Q: How does a binder cover exposed hydrophobic side chains while satisfying the charges and loop backbone around them? That is the problem at this site on an archaeal CYTH domain-containing protein, and the candidate is an 89-residue helical minibinder.

The target sequence: MYAKGRTMPENVEIERRFLVDGRFERPWVHESTKCIEIKQWYLEHKEFNVSFEYGSVLYNKKQLVSGLSQEVCNTLLQEPEWTVRIRKSHSTYILTLKGSRKGAAAAEFEWGIERNLAESIVDDSQYPFVEKKRYLWTNTDGFVWEIDEFENNLAGLIIAEVELEDEDATVEIPSWAGMELTYLRGWSNASLARMLTRQ

The starting binder: GPTPLERQAQQIGRELRENGVNNEAEWRDVVNRLLSIQFAVYDEIEELAGTEDDEEAEAQLFRVSRAIVLLYLLAKRLIRKADREAADQ

Co-folded model of the target and the binder:
């Protein structure tokens, strides 16, 4: 999951996303190097706060992250509304803040957070969530694709993502990839999670 | 009442419930129609961003966008059911 440059003002993720049929061909199942079970919850941005004085991020008055630089704190305070997410994979929890998408790019900050702390927020919660199995698959051009097979209430949905160095990167689109979803916000994980809670 | 894009999405929903999705041609047709609506929705959202907008109109467009996701899932369930029934004969 981790393909990143340095800590410069490049807390920006650039990715393209595709809808995948997967009824007949699923080569990533046999060819992937890694398969990860993921559960991720989308929290209330209103409970998210930044303490510039202490260089920290709080959620509902609980400190989740500390030791942030002044530059990072300034960046966090400029965005009016972050998508706030906690992701669990195996026993690891990651807090993610994702800014508004501009084209294929969005600001993104990630920090590991303590297991007990994360669980105190998400266990038995009413927060919207998605569950998915992620396969890491490398195409012949060397690009690594993340193919997400959603589970439970979203079973049957498959979305593939490829992270790019820039929006204009040339990437070979596999034959199994379908409609491009990059610019369609209704297909984001956050949107998918939230639509499930309206039932 | 519902917008033209909303009506198109609603019509697809009725067709899926009444007729199902029975073969690859029908599947491709449904997906193409859903795609067409989705791109039209985002064209209109982009148009609203260029003006001092109508907040309710934007909200309606996002509701249609979400409906397209749900219709895709329904259509996929239907074609998978048809595939299973054909294999089980």
């Amino acid at each position: 999951m981790y393909a990143k440059g340095r800590t410069m003002p490049e807390n920006v993720e650039i990715e393209r996303r595709f809808l995948v049929d997967g009824r007949f061909e699923r080569p990533w199942v046999h060819e992937s190097t890694k398969c990860i079970e993921i559960k991720q919850w989308y929290l209330e941005h209103k409970e998210f706060n930044v303490s510039f004085e202490y260089g920290s991020v709080l959620y509902n008055k609980k400190q989740l992250v500390s030791g942030l630089s002044q530059e990072v704190c300034n960046t966090l305070l400029q965005e009016p509304e972050w998508t706030v997410r906690i992701r669990k994979s195996h026993s690891t929890y990651i807090l993610t803040l994702k800014g508004s998408r501009k084209g294929a790019a969005a600001a993104e900050f990630e920090w590991g957070i303590e297991r007990n702390l994360a669980e105190s927020i998400v266990d038995d919660s009413q927060y919207p969530f998605v569950e998915k199995k992620r396969y890491l698959w490398t195409n012949t051009d060397g690009f690594v694709w993340e193919i997400d097979e959603f589970e439970n209430n979203l079973a049957g949905l498959i979305i593939a993502e490829v992270e790019l160095e820039d929006e204009d990167a040339t990437v070979e689109i596999p034959s199994w990839a379908g409609m491009e979803l990059t610019y369609l916000r209704g297909w984001s994980n956050a949107s998918l999670a939230r639509m499930l809670t309206r039932q | 009442g519902p917008t033209p894009l909303e009506r198109q999405a609603q019509q697809i929903g009725r067709e899926l419930r009444e007729n199902g999705v029975n073969n690859e041609a029908e599947w491709r047709d449904v997906v193409n129609r859903l795609l067409s609506i989705q791109f039209a929705v985002y064209d209109e959202i982009e148009e609203l961003a260029g003006t001092e907008d109508d907040e309710e109109a934007e909200a309606q467009l996002f509701r249609v966008s979400r409906a397209i996701v749900l219709l895709y899932l329904l259509a996929k369930r239907l074609i998978r059911k048809a595939d299973r029934e054909a294999a089980d004969q």

A: The binder uses helices 2 and 3 to face a patch that includes target L19, M179, W187 and M195, bordered by R23 and R185. Every effect on binding here comes from calculations on modelled structures, with nothing measured. Each variant is compared with the parent, the best design so far.

Q: What does E24→V + Y72→F do?

A: Binder E24 forms a salt bridge with target R23 and touches F24, while binder Y72 rests against target L19 and W187. The predicted effect is strongly negative. No reliable binding arrangement emerges, so contacts cannot explain it, though valine cannot keep the salt bridge.

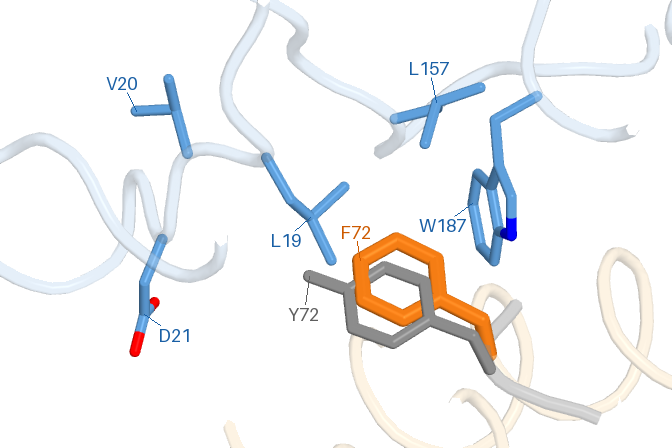
Binder Y72→F, with the old side chain gray, the new one orange, and target residues including L19 and W187 blue. These views use one predicted model apiece and draw its polar contacts as dashes; the text follows the consensus of the predictions, so the two can differ.

Q: And Y72→L + I79→W?

A: Both sit on helix 3, Y72 against target L19 and W187, and I79 against target R23. The modelled interface deteriorates sharply, and the binder cannot be placed with confidence. Losing the ring at 72 or adding bulk at 79 could be responsible.

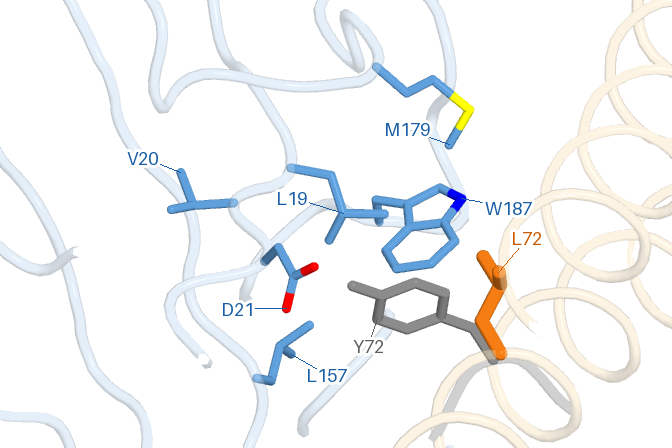
Y72→L, overlaid on the parent's pose, near target L19, M179 and W187.

Q: What about E24→Y + K76→Y?

A: Binder E24 pairs with target R23, and binder K76 hydrogen-bonds to the backbone of target V20, D21 and G156. The variant is computed to be unfavorable. Y24 merely touches target R23, and Y76 target G156. Packing probably fails to repay the lost polar bonds, since lysine's ammonium group can serve several backbone carbonyls at once.

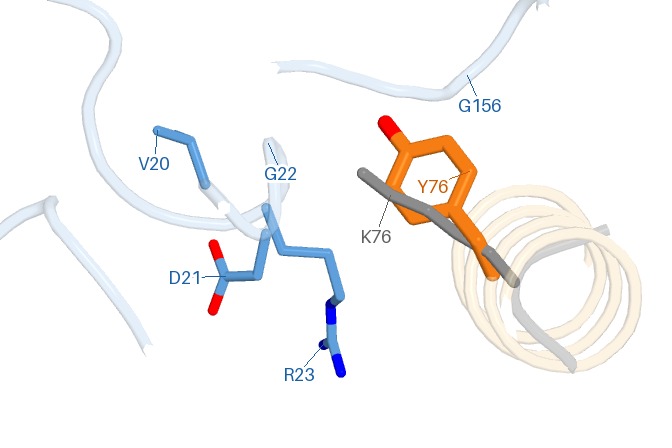
K76→Y beside target V20, D21, R23 and G156.

Q: How does V69→L + L73→V fare?

A: Binder V69 meets target W187 and M195, and binder L73 meets target L157. There is a large negative predicted effect. L69 reaches target L154, W187 and L192 but leaves M195, while V73 only grazes target A155. Despite some new contacts elsewhere, redistributing bulk along helix 3 seems to spoil the fit.

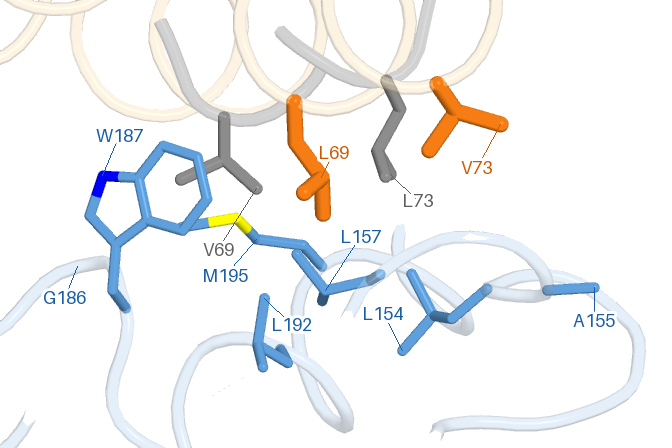
V69→L + L73→V among target L154, A155, L157, W187 and M195.

Q: What happens with Y72→V + R80→Q?

A: Binder Y72 covers target L19 and W187, and binder R80 lies along target R23. This pair is computed to be highly unfavorable, with no dependable pose. Valine may be too short to replace the ring, but the change at 80 is not separated from it.

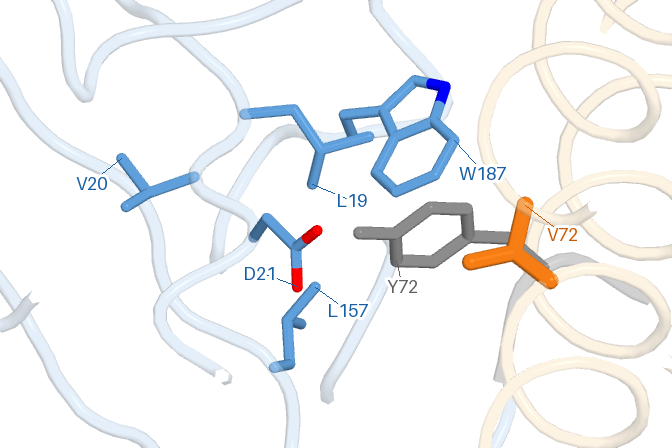
Y72→V, superimposed on the parent's pose, near target L19 and W187.

Q: And L35→M + I79→Y?

A: Binder L35, on helix 2, touches target M179, and binder I79 touches target R23. The modelled interface deteriorates. M35 spreads across target L19, M179, L181, L184 and W187, but Y79 finds no stable partner and binder E24 loses target R23 and F24. The losses at that edge may outweigh the added packing.

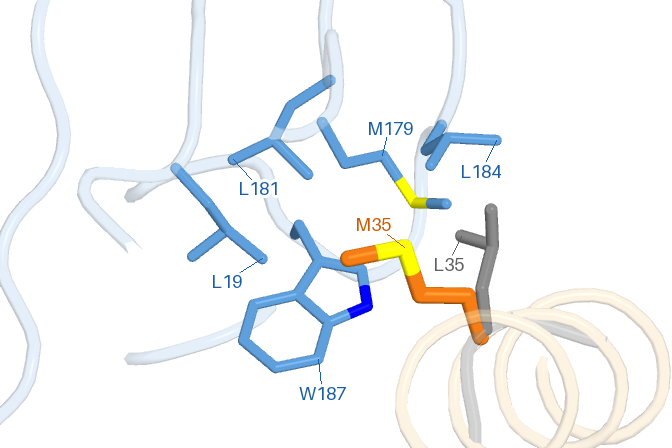
L35→M, with the parent overlaid on the new pose, near target L19, M179 and W187.

Q: What about S65→H + V69→S?

A: Binder S65 just brushes target G186, while binder V69 sits against target W187 and M195. The predicted effect is strongly negative, leaving no trustworthy pose. Serine probably suits that hydrophobic surface poorly, and histidine may crowd the target helix.

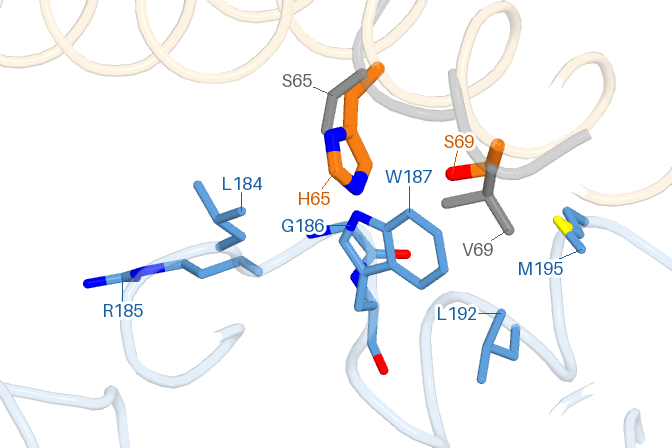
S65→H + V69→S, placed on the parent's pose, near target G186, W187 and M195.

Q: What follows from E24→M + L73→Y?

A: Binder E24 contacts target R23 and F24, and binder L73 contacts target L157. The modelled interface deteriorates severely. With no reliable placement the cause is uncertain, but methionine removes a charge and tyrosine may not fit leucine's space.

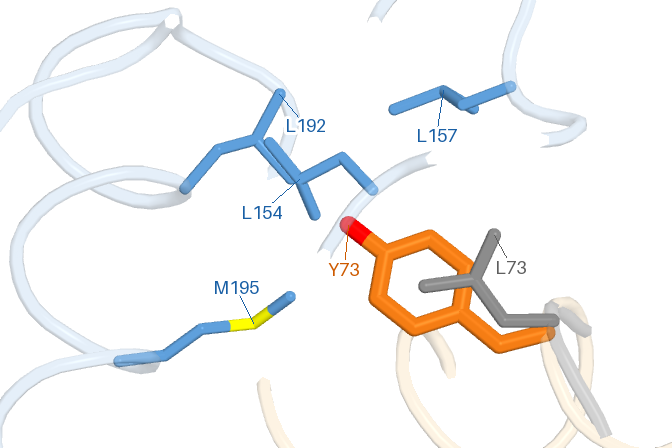
L73→Y, overlaid on the parent's pose, among target L154, L157, L192 and M195.

Q: How about I45→A + Y72→F?

A: Binder I45, on helix 2, has no consistent target contact, and binder Y72 leans on target L19 and W187. The pair is computed to be highly favorable and becomes the parent. A45 skims target R185, and F72 keeps target L19. Binder Q38 gains a hydrogen bond to target W187, and binder L61 and F62 meet target R185 and G186, respectively, although binder K76 loses its bond to target V20.

Alanine may let the helices settle differently, and phenylalanine may avoid burying a hydroxyl. Neither earns the credit alone, particularly as Y72→F fares poorly alongside E24→V.

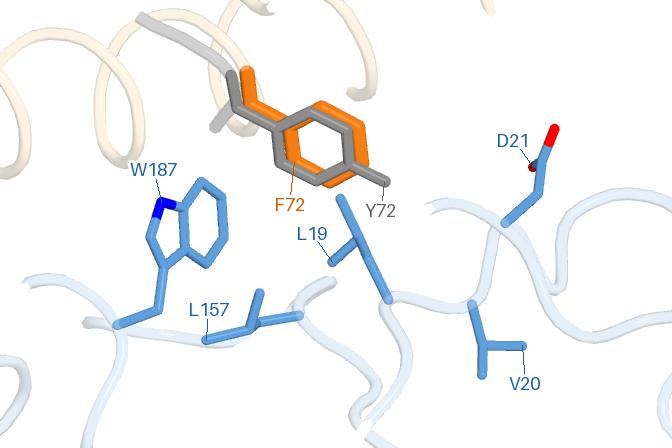
Y72→F beside target L19, L157 and W187.

Q: On that parent, what does E24→Q + F72→W do?

A: Binder E24 pairs with target R23, close to the like-charged target D21, and binder F72 touches target L19. The predicted effect is large and negative, with no convincing pose. Any relief from repulsion may be outweighed by the lost salt bridge or an oversized ring.

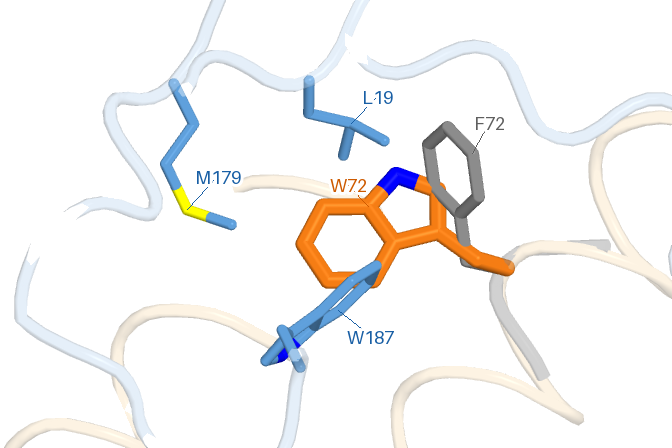
F72→W, superimposed on the parent's pose, near target L19, M179 and W187.

Q: And R66→K + L73→M?

A: Binder R66 lies against target M195 and hydrogen-bonds to its backbone, while binder L73 contacts target L154, G156 and L157. The modelled interface deteriorates sharply. K66 keeps the packing without the bond, and M73 retains only target L154. Binder L61 and R80 also lose contacts. Arginine's reach, leucine's branched shape, or both appear to matter.

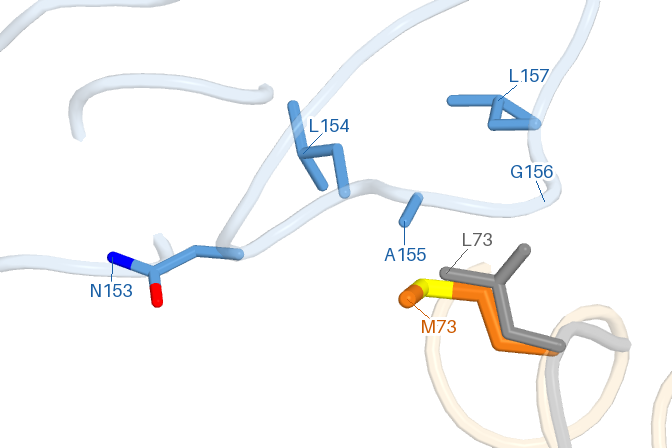
L73→M beside target L154, G156 and L157.

Q: What about L35→F + L61→Y?

A: Binder L35 touches target M179, and binder L61, on helix 3, touches target R185. The modelled interface improves, and both changes carry forward into the parent. F35 spans target L19, M179, L181 and W187. Y61 stays against target R185 and hydrogen-bonds to the backbone there and at G186. Helix 2 also gains contacts with target Y183 and L184.

Plausibly one ring fills hydrophobic space while the other delivers a hydroxyl to exposed backbone, though their separate contributions are unknown.

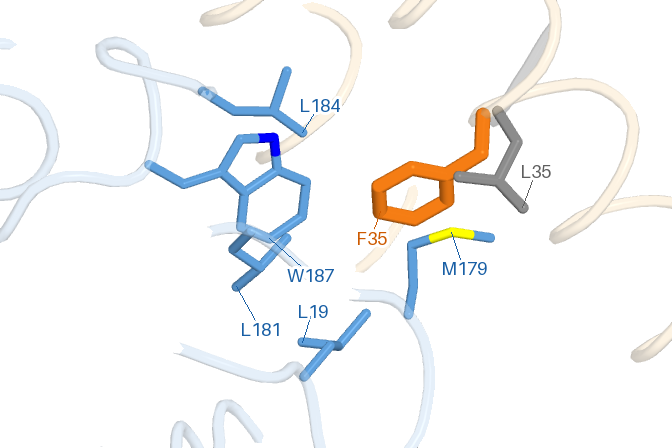
L35→F among target L19, M179, L181, L184 and W187.

Q: How does I68→K + R80→E fare?

A: Binder I68 lightly touches target W187, and binder R80 rests on target R23. The combination is computed to be very unfavorable. K68 presses against target W187, which loses its hydrogen bond to binder Q38, and helix 2 sheds other contacts. E80 touches target R23 without forming a salt bridge. Placing a charge in the hydrophobic patch is a likely cost.

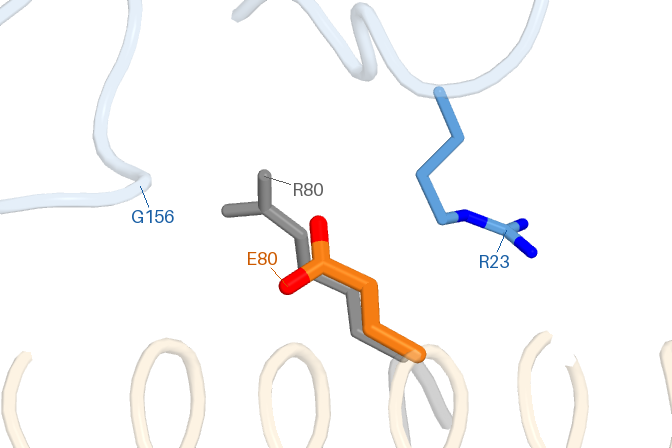
R80→E near target R23 and G156.

Q: What happens with W27→Y + L73→K?

A: Binder W27 lies against target R23, and binder L73 against target L154 and L157. A strongly negative effect is predicted. Neither new side chain holds a stable contact, and binder Q38, Y42 and F72 lose some packing. Lysine probably avoids the target leucines, while tyrosine may cover the arginine less well than tryptophan.

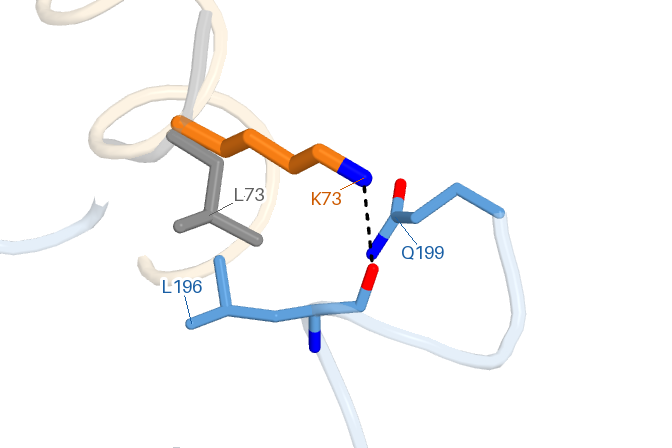
L73→K, with the parent overlaid on the new pose, near target L196 and Q199.

Q: And L70→F + D83→Y?

A: Binder L70 touches target M195, and binder D83 forms a salt bridge with target R23. The predicted effect is about neutral, so the parent stays. F70 adds target L196, while Y83 trades the salt bridge for contact with target F24. Gains and losses may roughly cancel.

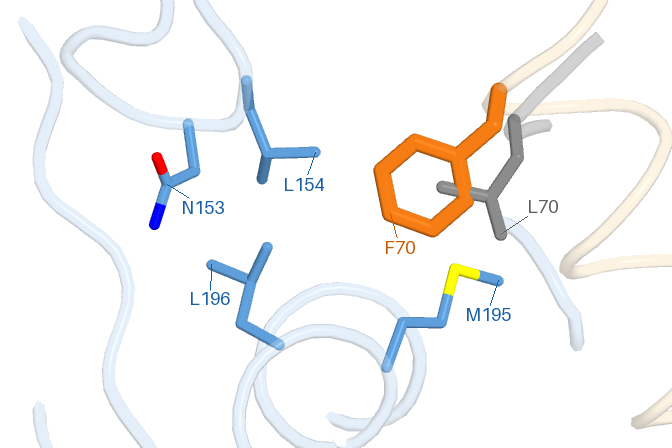
L70→F near target L154, M195 and L196.

Q: Which design ranks highest overall?

A: The one carrying L35→F + I45→A + L61→Y + Y72→F. Its interface is confidently predicted and computed to be far more favorable than the starting one.

Its sequence: GPTPLERQAQQIGRELRENGVNNEAEWRDVVNRLFSIQFAVYDEAEELAGTEDDEEAEAQYFRVSRAIVLLFLLAKRLIRKADREAADQ

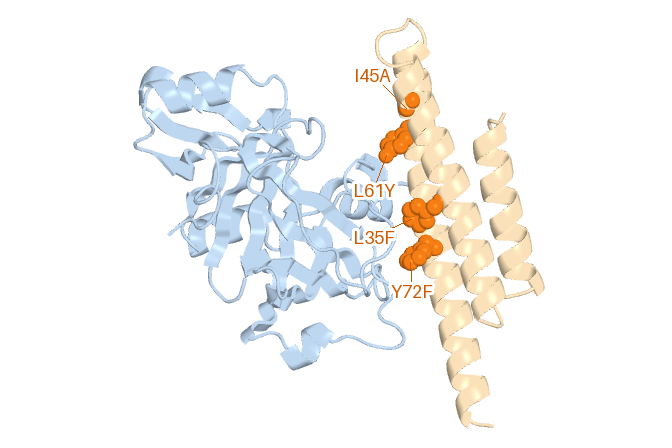
The whole final complex, with the target pale blue, the binder pale orange, and side chains that differ from the start as orange spheres.

Q: What does this target want from a binder?

A: Because the changes come in pairs, preferences at single positions are inferences. At the center, the predictions favor phenylalanines at binder 35 and 72 against target L19 and W187. Beside them they favor valine at 69 and leucine at 73, the latter against target L154 and L157, with a small residue at binder 45. Binder 70 appears to accept leucine or phenylalanine.

Around that core, they favor hydrogen bonds from binder Q38 to target W187, and from binder Y61, R66 and K76 to target backbone. Acidic side chains meet the bordering arginines: binder E24 and the apparently more replaceable D83 at target R23, and binder E58 at target R185.

The predictions argue against removing the charge at binder 24 or 76, putting aliphatic residues or tryptophan at 72, reshaping 73, adding large rings at 79, or bringing polar or charged groups into 68, 69 or 73.